# Shaping a minibinder for the molybdopterin synthase sulfur carrier subunit

The target is the bacterial molybdopterin synthase sulfur carrier subunit.

Target sequence: MEIRVEFFGIPRQRAGQSAAAISLTAPATLATLLGELGQQFPGLEGECIERGALRPGYLASIDGDRFVSDPSEIIADGNSVLILSAEAGG

Starting binder: SLSASERAHQMKILIRLLRNLLPKFPPERRREVERKIERYRRIVEAIEAGDEEAEEALTEEDVEELASIVAEAA

Predicted structure:
Amino acid sequence: MEIRVEFFGIPRQRAGQSAAAISLTAPATLATLLGELGQQFPGLEGECIERGALRPGYLASIDGDRFVSDPSEIIADGNSVLILSAEAGG
Amino acid sequence: SLSASERAHQMKILIRLLRNLLPKFPPERRREVERKIERYRRIVEAIEAGDEEAEEALTEEDVEELASIVAEAA
């Protein structure tokens, strides 16, 4: 399966690009995706991602429907996953 | 770097997320955010309809602005 990831704010800077296409073996969860992102984009690890989880101050959303934080949340083929900074400076 | 269609795609998803977050804003800020959503929605729709002038109206800075507003509501 393939997941499109969209990076914004600090995640965009740390990834070094605005988007990525990530191939995963189904079934995949948020934790699976975040773990793969940390491996492919080392700049995310330690700041935005830690061991398959978002660090405090960062958010994920699936297709813009709502924020998701449950590591077991299912990611479906063709989903877009947004990775954003949680704070707007204030 | 992102193409115009990729910027439009990112903006469209941000607008969807921001619409879900509208109730979290104070009333005066909510109205301002709604106006921004409507403006960008029209630009995205124009890009999707093949309006080449609209492609230049949607920048990466506009995308990051909306992402920052989403973060404000989170």

All structures and binding outcomes here come from computation, not measurement.

## The helices facing target F67 and F8

The binder is first altered by L17→F, in helix 1, and its predicted grip tightens. Leucine lies against target G64, R66 and F67. Phenylalanine keeps these neighbours and adds target S61, D65 and L82. The broader packing seems to outweigh the loss of a backbone hydrogen bond to target G64 and of binder R16's salt bridge to target D65. This becomes the working design.

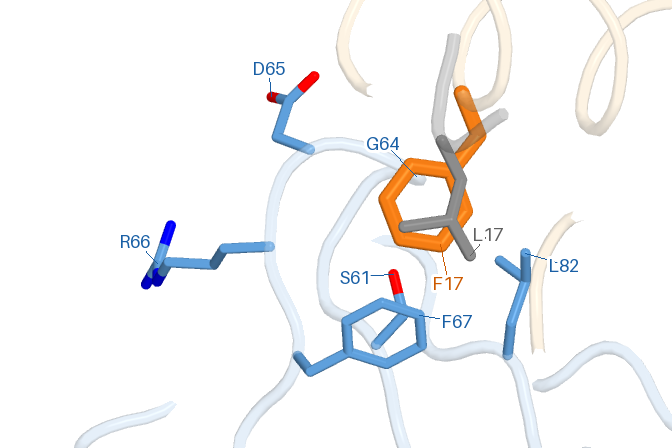
L17→F, with the old side chain gray, the new one orange, and target S61, G64, D65, R66, F67 and L82 blue. Throughout, dashed lines are the polar contacts of just the one model drawn; the text counts only contacts that most of the models share.

V63→N, in helix 4, leaves a weaker predicted binder. Valine rests on target F8, whereas asparagine meets target R12 and the binder shifts position. A polar amide is probably a poor partner for the aromatic ring, and V63 stays.

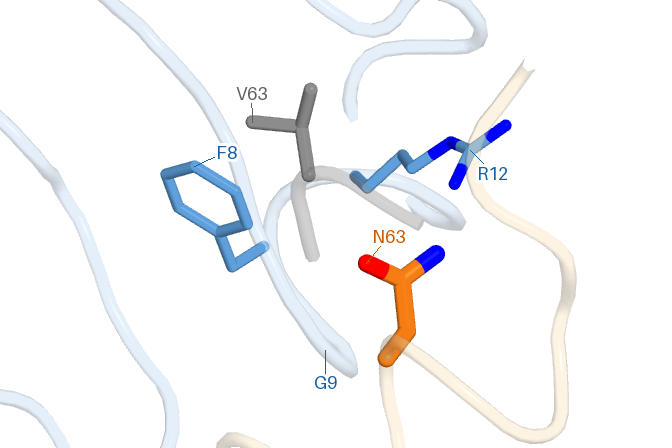
V63→N near target F8, G9 and R12, with the old binder laid onto the new pose.

With L14→W in helix 1, binding would probably be compromised. Tryptophan keeps leucine's contact with target F8 and reaches target L82 and L84, but binder E6 and Q10 lose hydrogen bonds to target S18 and the F7 backbone, respectively. The bulky ring may disturb the surrounding fit, so its extra contacts do not displace L14.

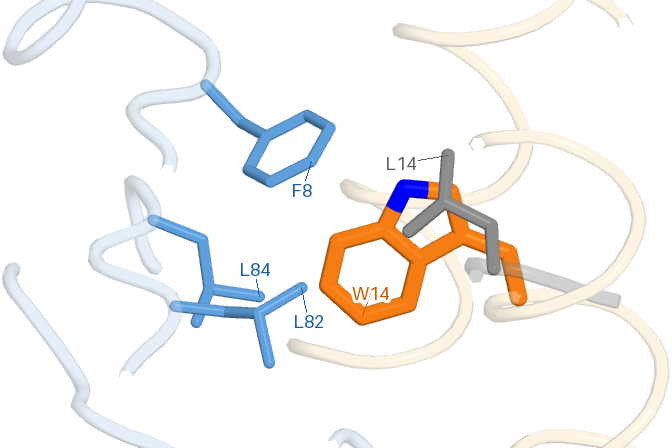
L14→W beside target F8, L82 and L84.

The next step applies F17→N, and the modelled grip stays about as it was. Asparagine covers less surface, retaining target G64 and L82, but hydrogen-bonds to target S61. That bond may compensate for the lost packing. The working design keeps F17.

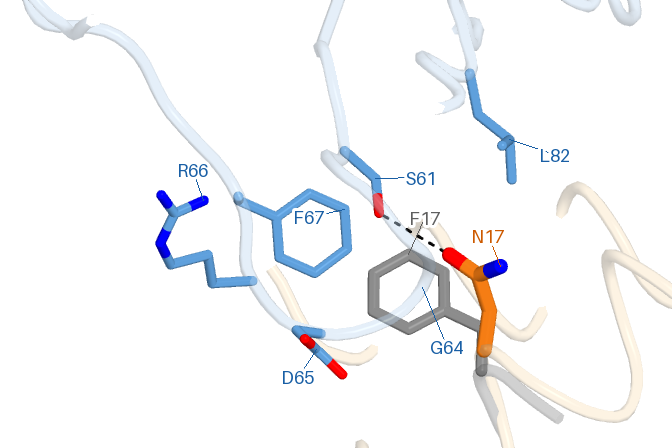
F17→N among target S61, G64, F67 and L82.

## Around target E6, G9 and R12

I13→A, in helix 1, makes the binder weaker in prediction. Isoleucine sits against target E6 and L82, while alanine only grazes the former, and binder Q10 loses its hydrogen bond to that same glutamate. A methyl group appears too short for this space, and I13 stays.

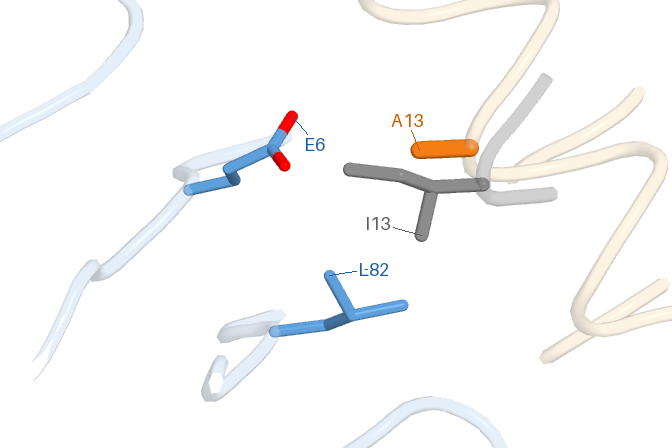
I13→A opposite target E6 and L82.

If Q10→F were adopted in helix 1, predicted binding would be severely compromised. Glutamine hydrogen-bonds to target E6 and the backbones of target F7 and S18, while leaning on target F8. A phenyl ring cannot supply those bonds, which may be why the variant cannot be placed reliably on the target. It is dropped.

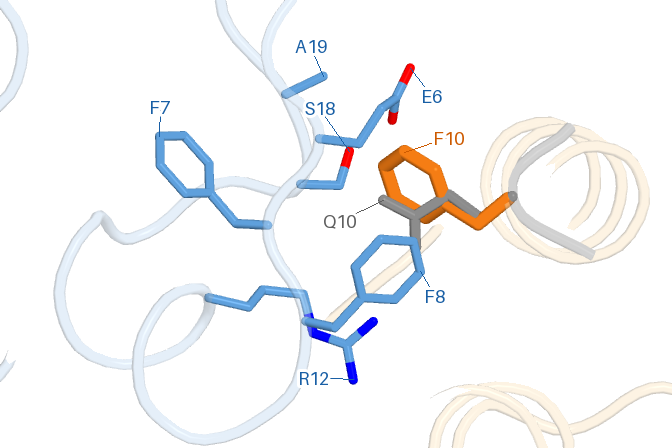
Q10→F laid onto the earlier design's pose, near target E6, F7, F8 and S18.

Altering helix 4 by E64→I loosens the computed grip. Glutamate forms a salt bridge with target R12 and a hydrogen bond to the target G9 backbone. Isoleucine's hydrocarbon side chain can form neither and finds no lasting contact, so the acid remains.

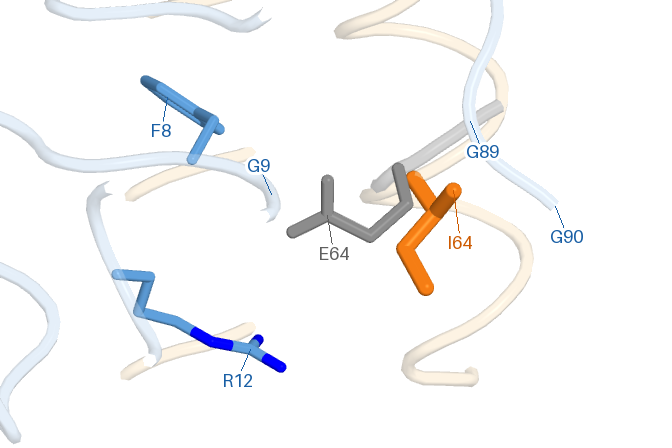
E64→I near target F8, G9 and R12.

Q10→V leaves a far weaker predicted binder, with no dependable binding arrangement. Glutamine's hydrogen bonds to target E6, F7 and S18 are unavailable to valine. Since small and large hydrophobic replacements both fare badly, the missing amide is a likelier cause than size. Q10 stays.

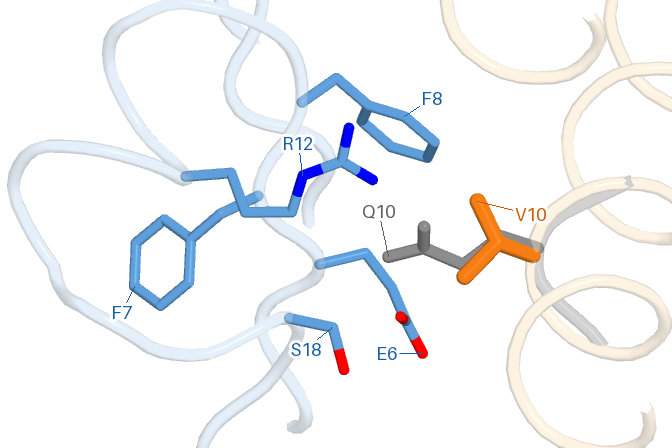
Q10→V laid onto the earlier design's pose, near target E6, F7, F8 and S18.

With S1→N + E64→D, binding is expected to improve greatly. Binder position 1, in the terminal loop, makes no persistent contact before or after. Aspartate keeps glutamate's links to target G9 and R12, and binder R16 regains its salt bridge to target D65. The shorter acid may sacrifice less flexibility on binding, but this step cannot separate the mutations' effects. Both enter the working design.

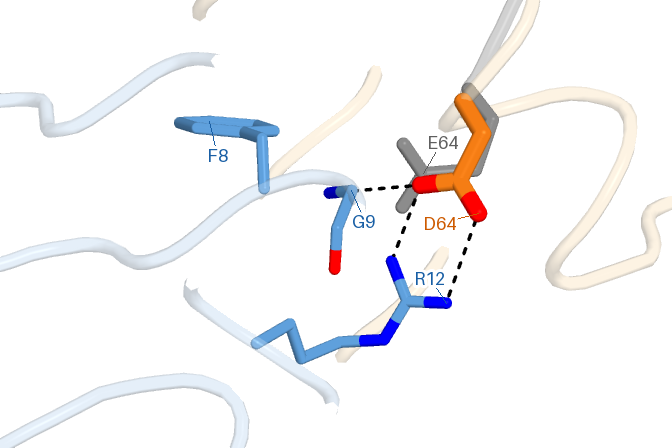
E64→D beside target F8, G9 and R12.

## From target A86 to the G64 and G9 loops

The binder is altered by A71→N in helix 4, and its predicted hold slackens. Asparagine keeps alanine's contact with target A86, adds target L59 and hydrogen-bonds to the target S85 backbone. However, binder V70 loses target L84, and that hydrophobic contact may be worth more than the additions. A71 stays.

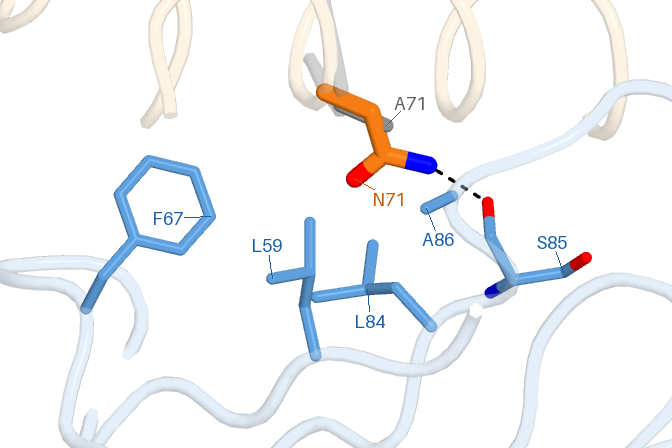
A71→N near target L59, L84, S85 and A86.

F17→P yields a weaker binder in the model. Of the ring's partners, only target G64 remains, and binder I13 separates from target L82. Proline offers neither phenylalanine's reach nor asparagine's hydrogen bond, and it may also strain helix 1. It is set aside.

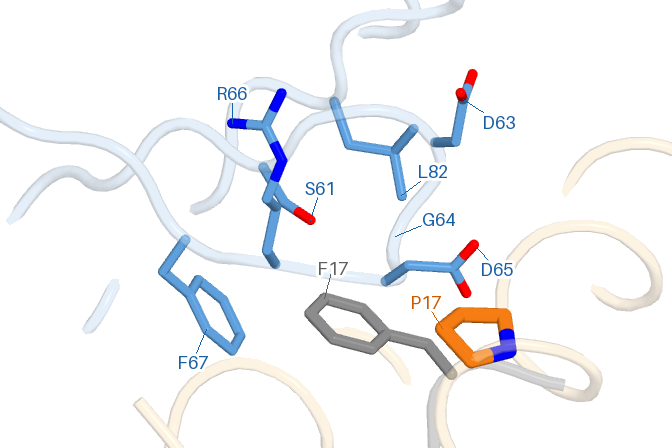
F17→P among target S61, G64, F67 and L82.

Were D64→W adopted, predicted binding would suffer. Tryptophan lies against target G9 and Q13 but gives up the hydrogen bond to target G9 and the salt bridge to target R12. Bulk apparently cannot replace these polar links, and D64 stays.

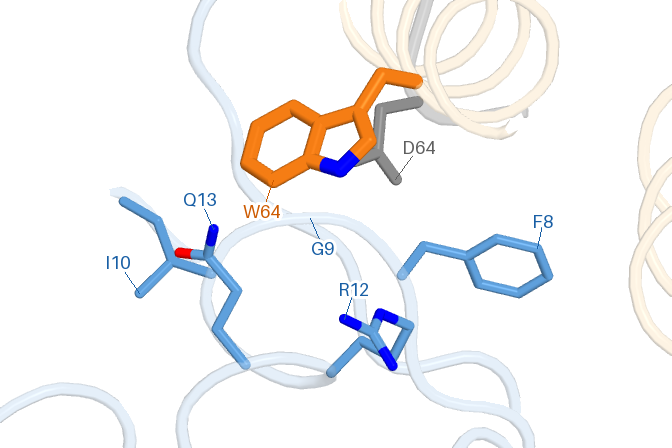
D64→W beside target G9, R12 and Q13.

Applying I13→N + D64→M loosens the modelled grip sharply. Asparagine trades packing against target E6 and L82 for hydrogen bonds to target E6 and S80. Methionine loses the acid's links and merely brushes target G9. Either mutation could drive the decline, and neither is kept.

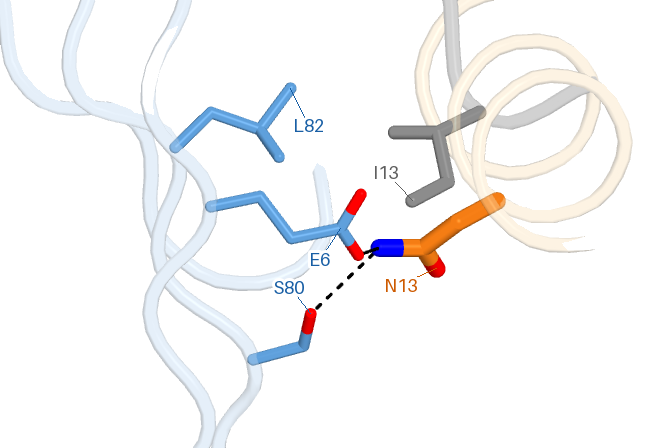
I13→N near target E6, S80 and L82.

## The surface around target F67 and L84

The reversion F17→L leaves the binder far weaker by prediction. Leucine touches only target G64, where phenylalanine also reaches target S61, R66, F67 and L82. As in the first step, hydrophobicity alone seems insufficient, and leucine has no side-chain hydrogen bond to offer instead. F17 stays.

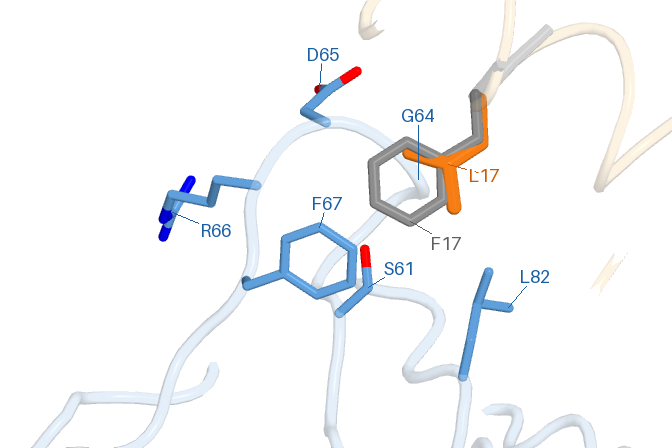
F17→L among target S61, G64, R66, F67 and L82.

With L21→K + A71→V, computed binding is badly compromised. In helix 1, leucine's contact with target F67 gives way to a lysine that skims target D65 and R66. Valine keeps target A86 and adds target L59, but binder V70 and A74 lose target L84 and L59, respectively. Lost hydrophobic cover, crowding or both may be responsible, and the pair is dropped.

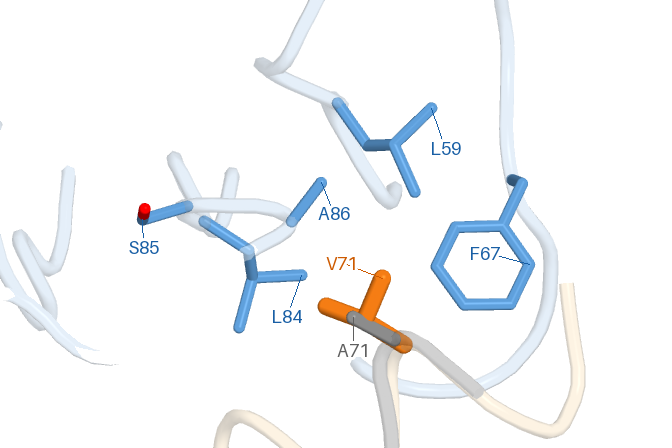
A71→V near target L59, F67, L84 and A86.

Helix 4 is altered by V63→I + V70→T, and the predicted grip is essentially unchanged. Isoleucine preserves the contact with target F8 that asparagine lost. Threonine, shaped much like valine, keeps target L84 but loses target F67. The pair seems tolerated, though opposing effects could cancel, and the working design keeps both valines.

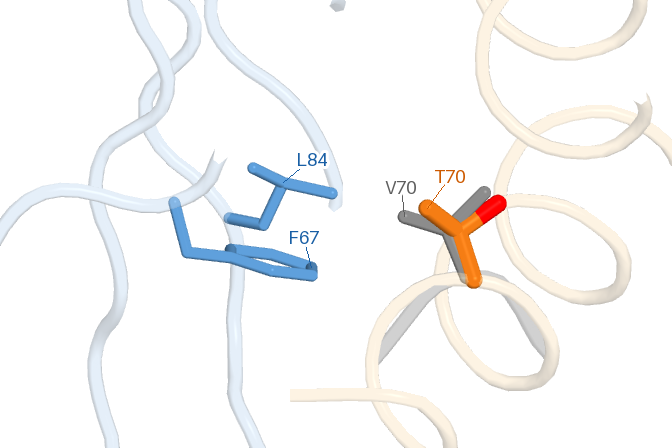
V70→T beside target F67 and L84.

## Around target F8

D64→L + S68→N produces a much weaker predicted binder. Leucine hardly reaches target G9 and cannot pair with the charge of target R12. Further along helix 4, asparagine meets target A88 where serine had no stable partner. Earlier steps make the missing acid a plausible cause, though it is not isolated here. Neither mutation is kept.

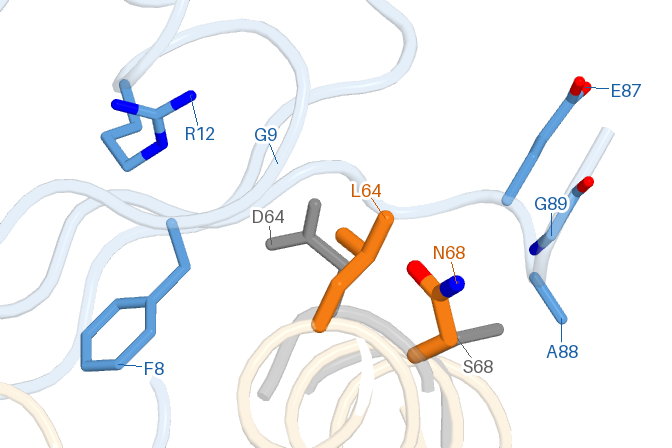
D64→L + S68→N near target G9, R12 and A88.

With A67→I in helix 4, binding is predicted to improve. Both residues rest on target F8, but isoleucine probably covers the ring more fully. Binder I13 now meets that ring too, and binder N20 engages target G64 and D65. These gains apparently outweigh the loss of binder D64's salt bridge and binder Q10's hydrogen bonds to target E6 and S18. I67 joins the working design.

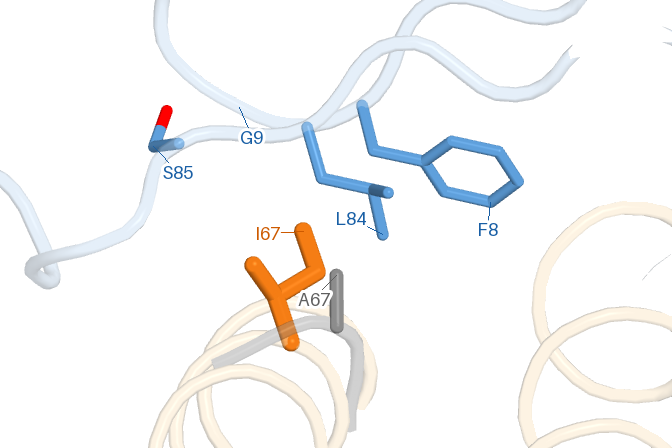
A67→I near target F8, G9, L84 and S85.

Altering the binder by I13→V keeps its computed grip about the same. Valine loses target E6 but, unlike alanine earlier, still touches target L82, as well as target F8. A smaller branched side chain therefore seems adequate, though without a gain I13 stays.

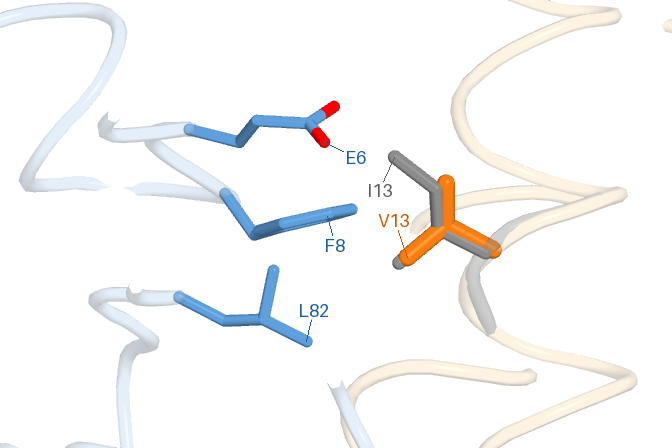
I13→V opposite target E6, F8 and L82.

## The interface as a whole

The best design carries S1→N + L17→F + E64→D + A67→I. Its interface is modelled with confidence, and it is predicted to bind far better than the starting binder.

Final binder: NLSASERAHQMKILIRFLRNLLPKFPPERRREVERKIERYRRIVEAIEAGDEEAEEALTEEDVDELISIVAEAA

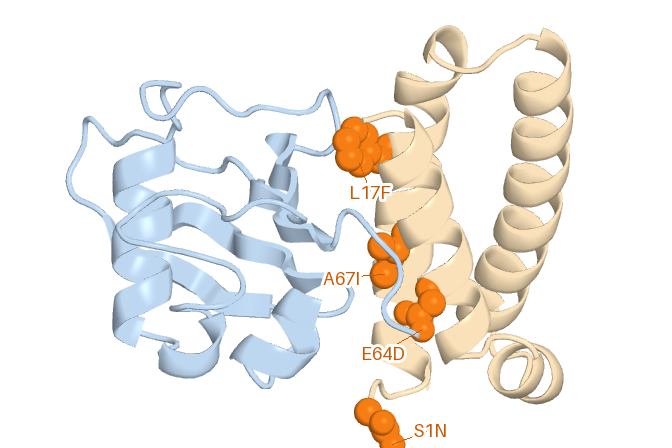
The final complex, with the target pale blue, the binder pale orange and the side chains that differ from the start as orange spheres.

The predictions favor well-fitted hydrophobic cover for the target's F8 and F67 rings. Binder L14, I67 and isoleucine or valine at 13 surround the first, while binder F17, L21, V70 and A74 meet the second. At binder position 17 they prefer a broad ring, with a hydrogen-bonding asparagine about equal where tried. They also favor a branched hydrophobic residue at 63 and a small one at 71.

Among the binder's polar residues, the predictions favor Q10, bonded to the target backbone, and an acid at 64. Aspartate there did best, in the company of N1, although its salt bridge is absent from the final model. They disfavor hydrophobic replacements at 10 or 64, alanine at 13, tryptophan at 14, leucine or proline at 17, and asparagine at 63 or 71.